The binder covered a face of the target built mostly from β-strands, with the neighbouring loops and the end of the chain at its edges. The target was a DUF5655 domain-containing protein from Candidatus Woesebacteria, and the binder was a minibinder of 71 residues. The structures and rankings described here all came from computation; no assay was run, and whether any of these designs binds is unknown.

Target sequence: MTVKINKQSSYPLDYHFRGERVNMKPLFDDLTTKLVKEIDFEYKIGKAYIGLIHTLVFAALRIQTSKIIVEFVARKQFKSPRINKVKHFQKQRWAYFVDIKESKDIDKGLIDWIKQSYE

Starting binder sequence: MTEGEEGKSEKALIKFLLMKILEKLFDIADYLEEEIRKNGSLDEKEKKELIKIIRKIDKKLVSLYFLIRQQ

Here is the predicted structure of the unmutated complex.
């Protein structure tokens, strides 16, 4: 599994895995492995979260002690018990937040949601 | 307030103002798309081409949404 770190990153990747958050590294690696099979991207690592970028930033990961929060944007409303939080910030734009806690949470549906934000 | 805390408050204000600017840009994009769709002088091919340009702008605005919040 190899994803380039975008040169405009202002923090190293391991910044997000300090302390107990290190426990999420295997899950992050599994997510990365599954994403690179479908999407060409780099990680743009900022203070608040890890961005996914291919020319433009299209999604974000927030690493916590017991879960990873995945954020993506769409021009469509999605309804799913998988979606923990929705921000409707403009007429045709929604930000969706999905928690992943273990590898089985990284399913085709999640990958497809991230992929549509890419597109 | 210490100098570090004042700097954090100024950063938060700047991010807030940037988000307000971004919201207005999204509103303008929405308005333009609506006006294009209603325009009686444009054929459907012309409408589609102009809307494609607006969607490219929208993608850039979404990227700015993430970049501002990443700070």
């Amino acid at each position: 599994m190899t994803v380039k770190i975008n040169k405009q990153s202002s923090y190293p990747l391991d910044y997000h895995f300090r302390g107990e958050r290190v426990n999420m590294k295997p899950l992050f690696d599994d997510l990365t492995t599954k994403l690179v099979k479908e999407i060409d991207f780099e990680y743009k690592i900022g203070k608040a979260y890890i961005g996914l970028i291919h020319t433009l930033v299209f999604a974000a990961l927030r690493i916590q002690t017991s879960k990873i929060i995945v954020e993506f944007v769409a021009r469509k409303q999605f309804k799913s018990p998988r979606i923990n939080k929705v921000k409707h910030f403009q007429k045709q734009r929604w930000a969706y937040f999905v928690d992943i806690k273990e590898s089985k949470d990284i399913d085709k549906g999640l990958i497809d949601w991230i992929k549509q934000s890419y597109e | 307030m210490t100098e570090g805390e004042e700097g954090k408050s100024e950063k938060a204000l700047i991010k807030f103002l940037l988000m307000k600017i971004l919201e207005k840009l999204f509103d303008i994009a929405d308005y333009l798309e609506e006006e294009i769709r209603k325009n009686g002088s444009l054929d459907e091919k012309e409408k589609k081409e102009l809307i494609k340009i607006i969607r490219k702008i929208d993608k850039k605005l979404v990227s700015l949404y993430f970049l501002i919040r990443q700070q």

Three kinds of surface met on this face of the target. One was nonpolar and partly aromatic, formed by Y49, V57, F58, A59, A60 and V73, with L56 beside it in a loop. The second was basic, with R75 and R93 near F89 and Q90. The third was mixed, where the acidic E71 lay among the basic R62 and K87. In the starting model, two helices of the binder spanned these surfaces. Helix 1 placed F26 against F89, Q90 and R93, while D30 and E33 formed salt bridges with R93 and R75. Helix 2 placed F66 over the nonpolar patch and Y65 beside E71 and V73, with D58 facing the two arginines.

Each mutant below was compared with the parent sequence, meaning the best design up to that point.

### F26->L

The first change was in helix 1 of the binder, where F26 lay against F89, Q90 and R93 of the target. The mutant ranked higher than the starting design and became the parent sequence. L26 kept all three neighbours. Elsewhere, binder Q70 gained a hydrogen bond to the backbone of target A48, and binder D58 lost its salt bridge with R75. Leucine is smaller than phenylalanine but still nonpolar, so it may simply have fitted this spot better; the contacts at the position did not themselves show a gain.

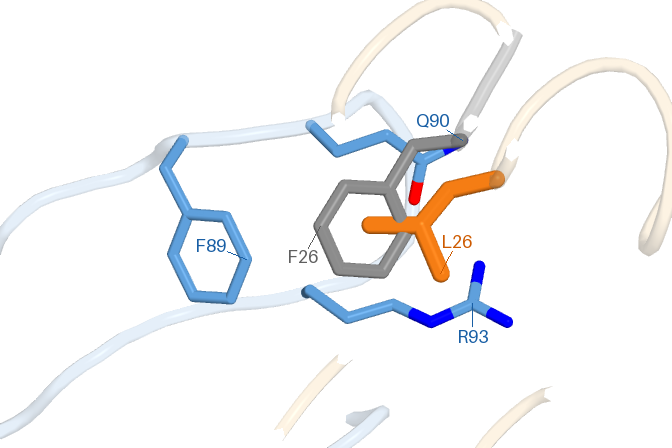
F26->L near target residues F89, Q90 and R93, with the old side chain in gray, the new one in orange and the target's residues in blue. Here and below, any dashes link polar atoms that lie close in one sampled model; only those that persist from model to model count as bonds in the text.

### R55->Q

Binder residue R55, in helix 2, sat close to target R75, placing two positive charges near each other. The change to glutamine removed the binder's charge. The mutant ranked level with the parent sequence, which was kept. Q55 made no lasting contact with the target. The relief of repulsion was probably worth little here, perhaps because the position lay at the margin of the interface.

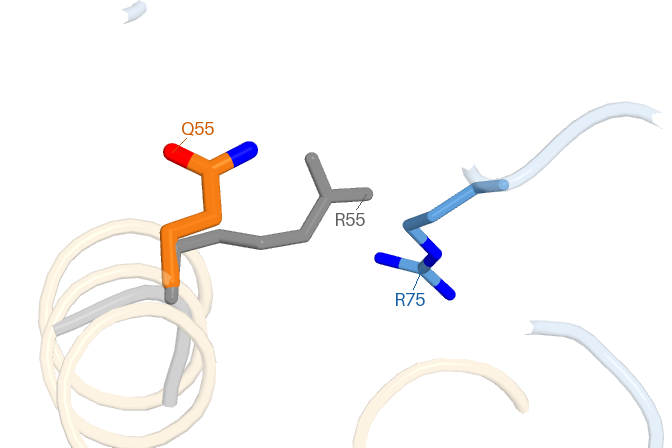
R55->Q near target residue R75.

### F66->H with Q70->K

Two changes were made together in helix 2. F66 was in contact with Y49, V57, F58, A59, A60, E71 and V73 of the target, and its backbone formed a hydrogen bond to Y49. Q70 lay against G46 and Y49, and its side chain formed hydrogen bonds to the backbone of A48 and Y49. This mutant ranked lower, and the parent sequence stood. H66 kept only V57, F58, A59 and E71, while K70 kept only its contact with Y49. A plausible reason is that histidine, smaller and more polar than phenylalanine, filled the nonpolar patch less well. The lost hydrogen bonds of Q70 may also have counted, and the pair cannot separate the two effects.

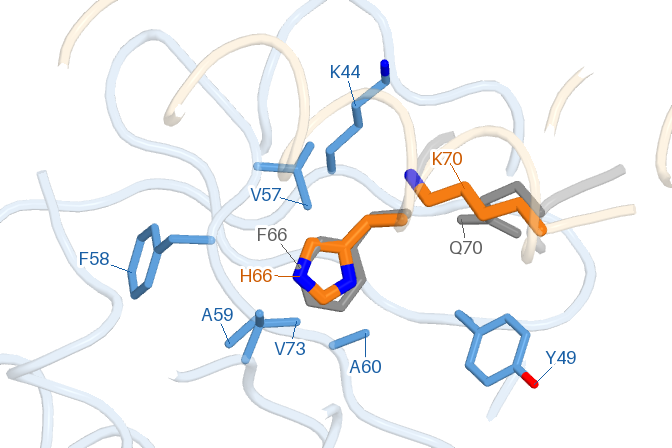
F66->H and Q70->K near target residues K44, Y49, V57, F58, A59, A60 and V73.

### D27->N with V62->A

The next mutant joined a change in each helix. D27, in helix 1, formed a hydrogen bond to target Q90; V62, in helix 2, lay against target V73. The mutant ranked far lower and was not carried forward. N27 still formed the hydrogen bond to Q90, whereas A62 had only a glancing contact with V73, and binder S63 lost its contact with V57. Alanine's smaller side chain probably left V73 less well covered, but loss of the negative charge at position 27 could also have contributed. Neither change was tested alone.

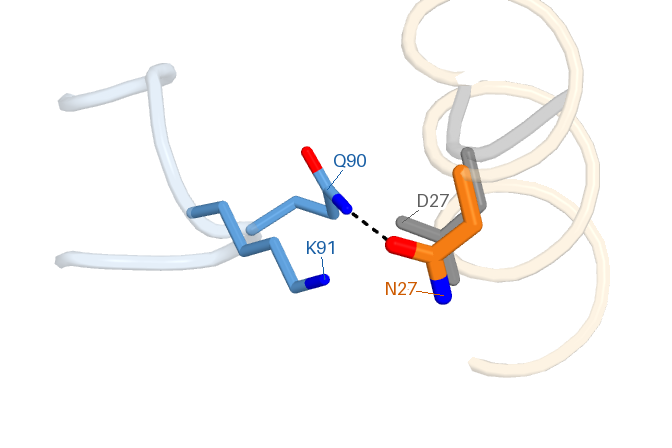
D27->N near target residues Q90 and K91.

### I51->L with R69->S

Both of these changes fell in helix 2. I51 had no lasting contact with the target. R69 formed a salt bridge with target E71 but also sat close to the positive charges of R62 and K87. The mutant ranked higher, and both changes entered the parent sequence. S69 only grazed A48, Y49 and R62, and L51 still did not touch the target. Q70 gained a hydrogen bond to the backbone of K47, while S63 lost its contact with V57 and R55 no longer sat close to R75. Removing a positive charge from beside R62 and K87 may have outweighed the lost salt bridge, although I51->L could have helped in a way the contacts do not reveal.

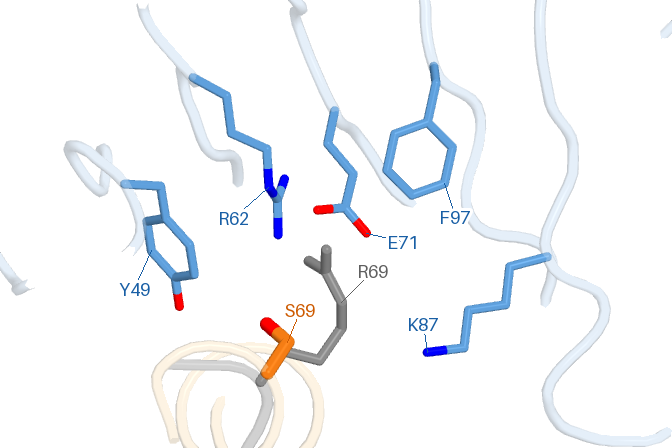
R69->S near target residues Y49, R62, E71, K87 and F97.

### K38->N

K38, near the end of helix 1, made no lasting contact with the target. Its change to asparagine left the ranking about where it was, and the parent sequence was retained. N38 was equally remote from the target, although binder L22 gained a contact with F89. The likely reason for so small an effect is that the changed side chain took no part in the interface.

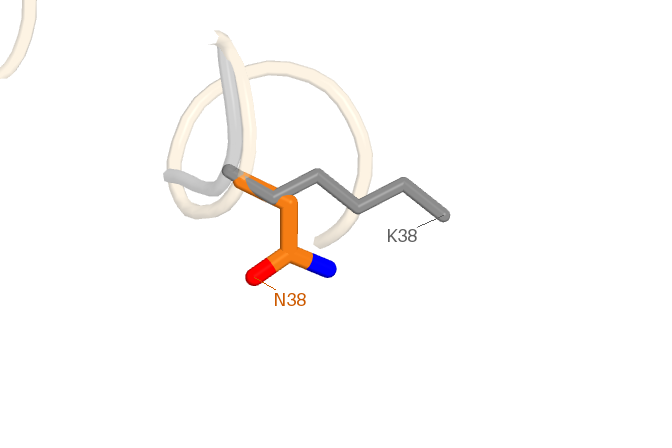
K38->N on the binder, with no target residue close enough to be drawn.

### E23->M with K60->L

One change was made in each helix. E23, in helix 1, lay against target Q90, and K60, in helix 2, lay against target L56. Together they produced no real movement in rank, so the parent sequence carried on. M23 made only light contact with F89 and Q90, while L60 stayed against L56. Both positions seemed to tolerate a nonpolar side chain in place of a charged one, though opposing effects of the two changes could not be ruled out.

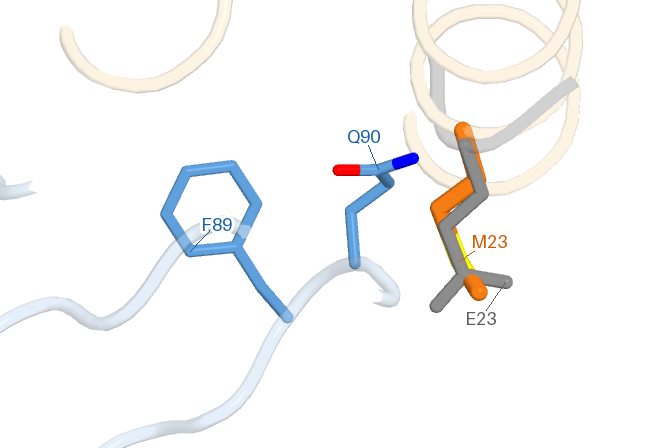
E23->M near target residues F89 and Q90.

### F66->L

This mutant changed F66 alone. In the parent sequence its ring still touched Y49, V57, F58, A59, A60, E71 and V73, and its backbone still bonded to Y49. Leucine at this position ranked lower, leaving the parent sequence in place. L66 reached V57, F58, E71 and V73 but lost Y49, A59, A60 and the backbone hydrogen bond. Contacts also disappeared elsewhere: M19 from F89, Y65 from the side of E71, and Q70 from the backbone of K47. Leucine is nonpolar but smaller and not aromatic, so it probably covered too little of the patch.

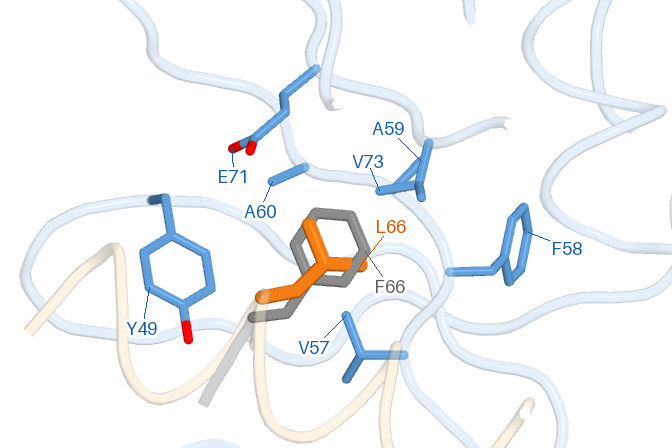
F66->L near target residues Y49, V57, F58, A59, A60, E71 and V73.

### R55->K

Position 55 was revisited with a change that kept the positive charge. R55 had no lasting contact in the current parent sequence. The lysine mutant held the same rank, and the parent sequence was left as it was. K55 formed a hydrogen bond to the backbone of target E119, near the end of the target's chain. That bond brought no visible gain, which suggested, as the glutamine mutant had, that this position carried little of the predicted binding.

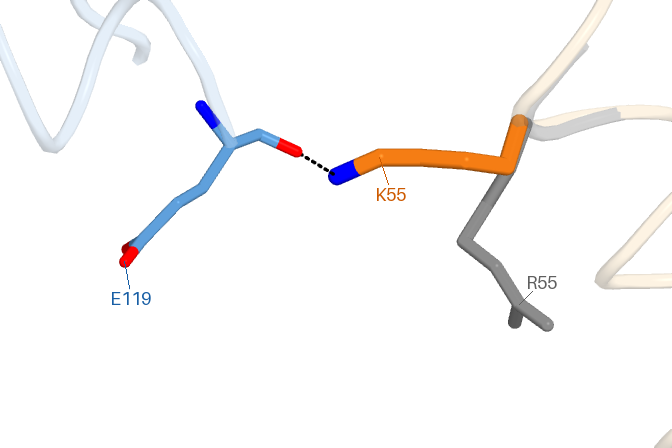
R55->K near target residue E119.

### D58->Q

D58, in helix 2, formed a salt bridge with target R93. The change to glutamine removed its negative charge while keeping a polar side chain. In rank the mutant was indistinguishable from the parent sequence, which remained the reference. Q58 only brushed R75 and R93, and L26 lost its contact with F89. The salt bridge therefore seemed dispensable in the model, perhaps because D30 and E33 still supplied negative charge to the same two arginines.

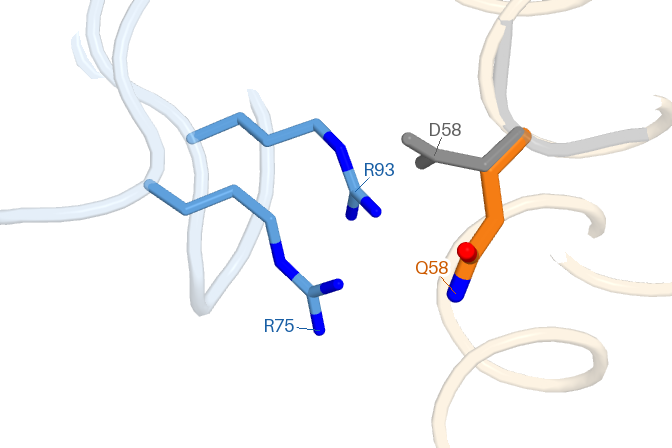
D58->Q near target residues R75 and R93.

### K59->N with Q70->V

Two more positions in helix 2 were changed together. K59 lightly touched L56, Y118 and E119 of the target. Q70 lay against G46, A48 and Y49, and its side chain formed hydrogen bonds to the backbone of K47, A48 and Y49. The mutant fell below the parent sequence and was set aside. N59 kept only a light touch on L56; V70 kept Y49 but made none of the hydrogen bonds. F66 also lost its contact with Y49. Valine cannot form side-chain hydrogen bonds, which probably mattered beside this exposed backbone, but the share due to K59->N is unknown.

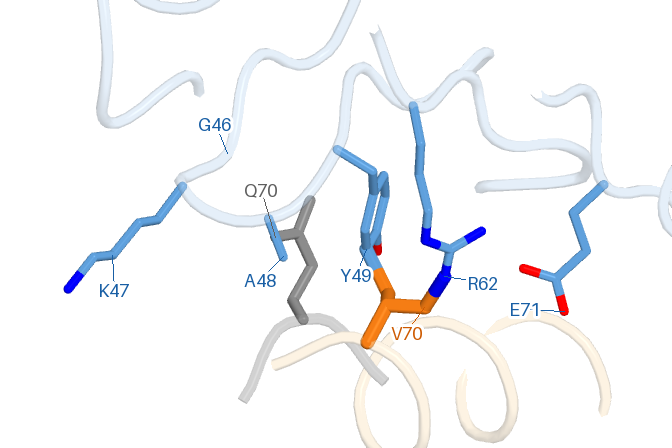
Q70->V near target residues G46, K47, A48, Y49, R62 and E71.

### F66->Y with L67->M

Here F66, with its full set of contacts across the nonpolar patch, became tyrosine, while its neighbour L67, which only skimmed target Y49, became methionine. The mutant ranked far lower, and neither change was kept. Y66 nevertheless retained every contact of F66 and added a hydrogen bond to the backbone of F58. M67 still skimmed Y49, K59 gained a hydrogen bond to the backbone of E119, and E23 lost its contact with Q90. These contacts do not explain so large a drop. One possibility is that tyrosine's added polar group suited the mostly nonpolar patch poorly, but L67->M may have contributed.

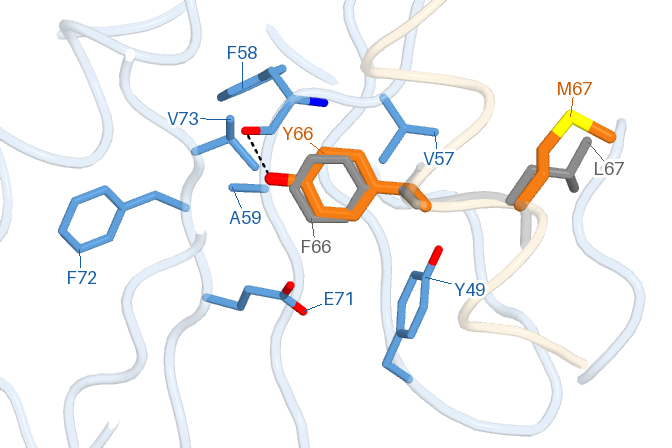
F66->Y and L67->M near target residues Y49, V57, F58, A59, E71, F72 and V73.

### D27->Y with Y65->Q

The first change replaced D27, which formed a hydrogen bond to target Q90. The second replaced Y65, whose side chain formed a hydrogen bond to E71 and whose ring lay among E71, V73, K87, F89 and A95. A large fall in rank followed, and the parent sequence was kept. Y27 made only slight contact with Q90, and Q65 retained F89 alone. D30 lost its salt bridge with R75 and its hydrogen bond to Q90, although D58 regained a salt bridge with R75. The loss of an aromatic side chain at position 65 probably uncovered much of the strand surface, but the mutant could not separate that from the effect of D27->Y.

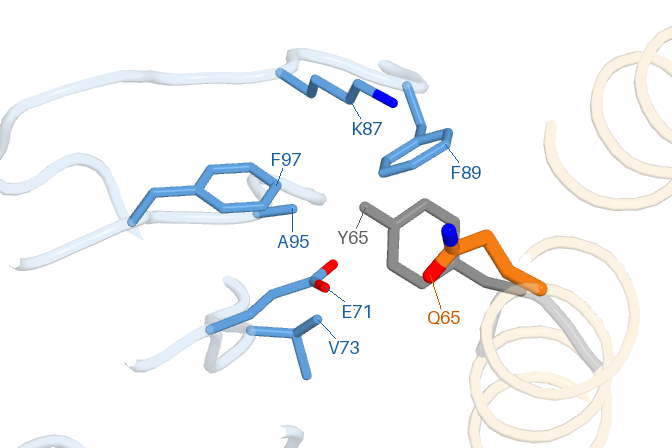
Y65->Q near target residues E71, V73, K87, F89, A95 and F97.

### K60->R

K60 lay against target L56, and arginine preserved its positive charge on a larger side chain. The ranking was effectively unchanged, so the parent sequence was not replaced. R60 kept the same contact with L56. Together with the earlier mutant carrying leucine here, this suggested that the position could accept side chains of different character as long as they covered L56.

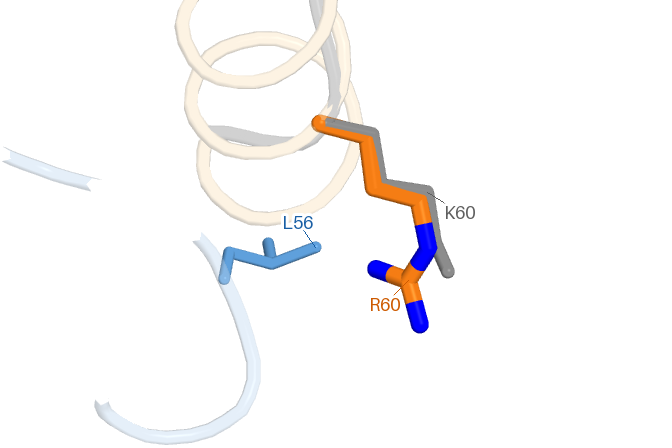
K60->R near target residue L56.

### D30->G

D30 occupied the middle of the helix 1 contact surface. It formed salt bridges with R75 and R93 of the target and hydrogen bonds to Q90 and Q92. With glycine in its place, the mutant dropped far below the parent sequence, which was retained. G30 merely grazed R93. M19 lost F89, L26 lost Q90, and D27 exchanged its hydrogen bond with Q90 for simple contact. The likeliest reason is the loss of a negative charge between two arginines, since glycine has no side chain able to replace it.

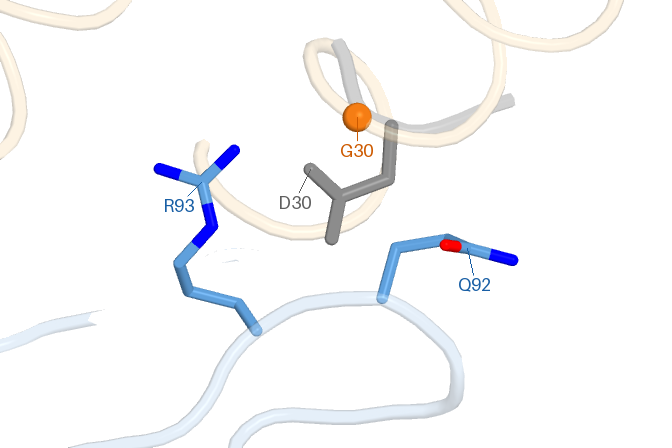
D30->G near target residues Q92 and R93, with the old binder laid onto the new pose.

### L26->F with S63->H

This mutant restored phenylalanine at position 26, where L26 touched F89, Q90 and R93. It also changed S63, which lay against L56 and formed a hydrogen bond to the backbone of V57. It ranked far lower, and the parent sequence went forward unaltered. F26 now touched only R93, whereas H63 kept the hydrogen bond and touched both L56 and V57. E23 lost Q90, and Q70 lost A48. The larger ring at position 26 may have fitted less well, in keeping with the first mutant, but the bulkier side chain at position 63 could equally have disturbed the fit.

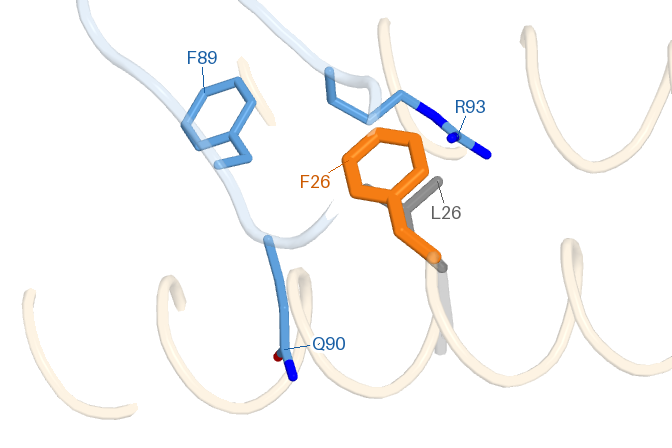
L26->F near target residues F89, Q90 and R93.

### F66->I

F66 was next changed to isoleucine, again alone. The residue it replaced spanned the patch from Y49 to V73 and held Y49 through its backbone. The mutant ranked lower and left the parent sequence standing. I66 kept V57, F58 and V73 only. L67 gained contacts with Y49 and V57, and Q70 gained a hydrogen bond to R62, but Y65 lost both its contact and its hydrogen bond with E71, and M19 lost F89. As with leucine, a smaller side chain without a ring probably left the patch underfilled.

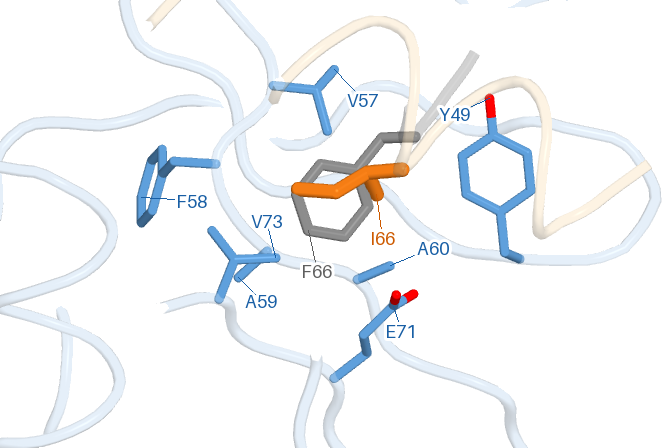
F66->I near target residues Y49, V57, F58, A59, A60, E71 and V73.

### F66->W

Tryptophan tested a larger aromatic side chain at the same position, in place of the phenylalanine that covered Y49, V57, F58, A59, A60, E71 and V73. The mutant ranked far lower, and the parent sequence was kept. W66 retained the backbone hydrogen bond to Y49 and most of the nonpolar contacts, exchanging E71 for F72. However, S63 lost its hydrogen bond to the backbone of V57, and Q70 lost A48. The extra bulk was probably more than the site could take without disturbing its surroundings.

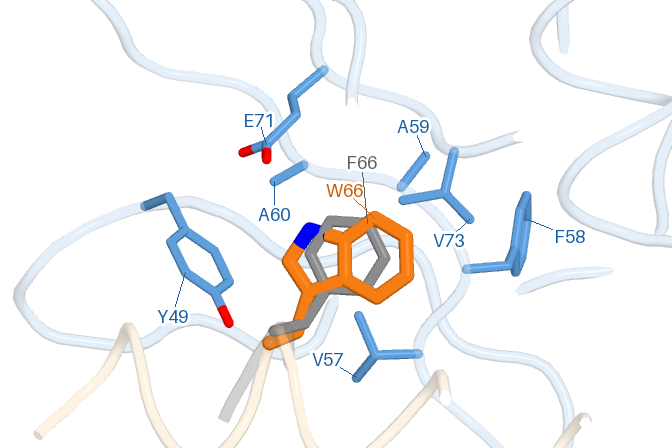
F66->W near target residues Y49, V57, F58, A59, A60, E71 and V73.

### D30->R

The last change reversed the charge at position 30, where D30 formed salt bridges with R75 and R93 and hydrogen bonds to Q90 and Q92. The arginine mutant ranked far lower, so the parent sequence remained in place. R30 lay against Q92 and made neither salt bridge, although L22 gained a contact with F89. Repulsion between the new positive charge and the target's arginines is the likely reason.

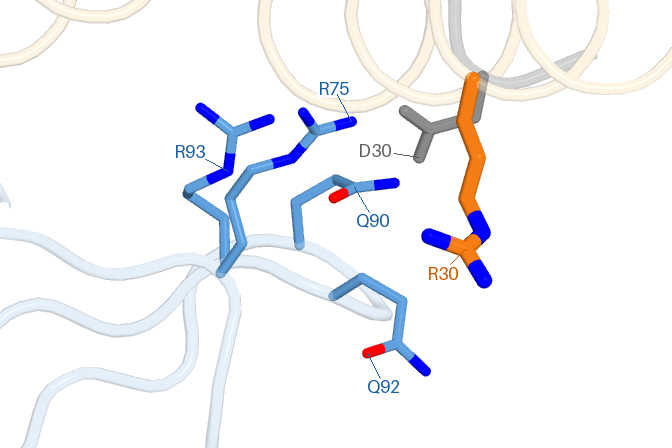
D30->R near target residues R75, Q90, Q92 and R93.

### The resulting design and what the target favored

The best design carried three changes from the start, F26->L, I51->L and R69->S, and was predicted to rank far higher than the starting design.

Final binder sequence: MTEGEEGKSEKALIKFLLMKILEKLLDIADYLEEEIRKNGSLDEKEKKELLKIIRKIDKKLVSLYFLISQQ

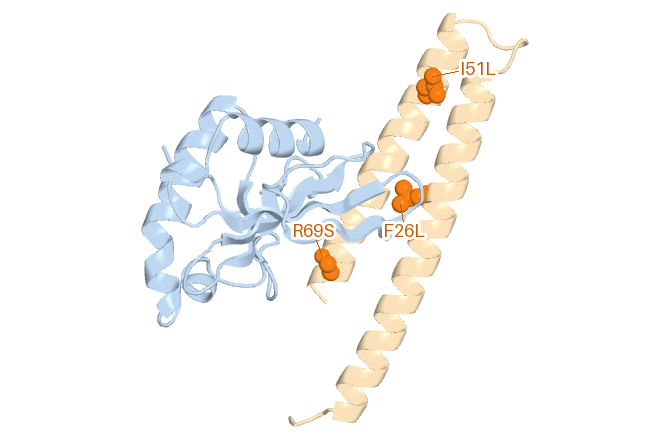
The whole final complex, with the target in pale blue, the binder in pale orange and the side chains that differ from the start as orange spheres.

The predictions favored a binder that met each part of this surface with a matching side chain. Position 66 gave the clearest lesson. Over the nonpolar patch around Y49, F58 and V73, phenylalanine outranked leucine, isoleucine and tryptophan, each tested alone. Histidine and tyrosine also ranked lower, but each came with a second change. A ring of phenylalanine's size, without added polarity, was the best choice found.

Position 30 called for a negative charge facing R75 and R93: both its removal and its reversal were costly. Position 58, facing the same arginines, was more forgiving, and glutamine served as well as aspartate there. At position 26, beside F89, the single change favored leucine over phenylalanine; the later return to phenylalanine agreed, but was made together with S63->H.

Other lessons remain tentative because changes came together. Tyrosine at 65, valine at 62 and aspartate at 27 looked worth keeping, as did glutamine at 70, where the side chain can form hydrogen bonds to the target's loop backbone. Serine at 69 appeared preferable to arginine near R62 and K87, though it arrived with I51->L. Positions 38, 55 and 60 offered more freedom in the changes tried, provided that residue 60 still covered L56.

For this target, then, the predictions advised against underfilling or overfilling the patch beneath position 66, and against placing positive charge at position 30. They also showed that an added hydrogen bond, such as that of K55 or Y66, was no assurance of a higher rank.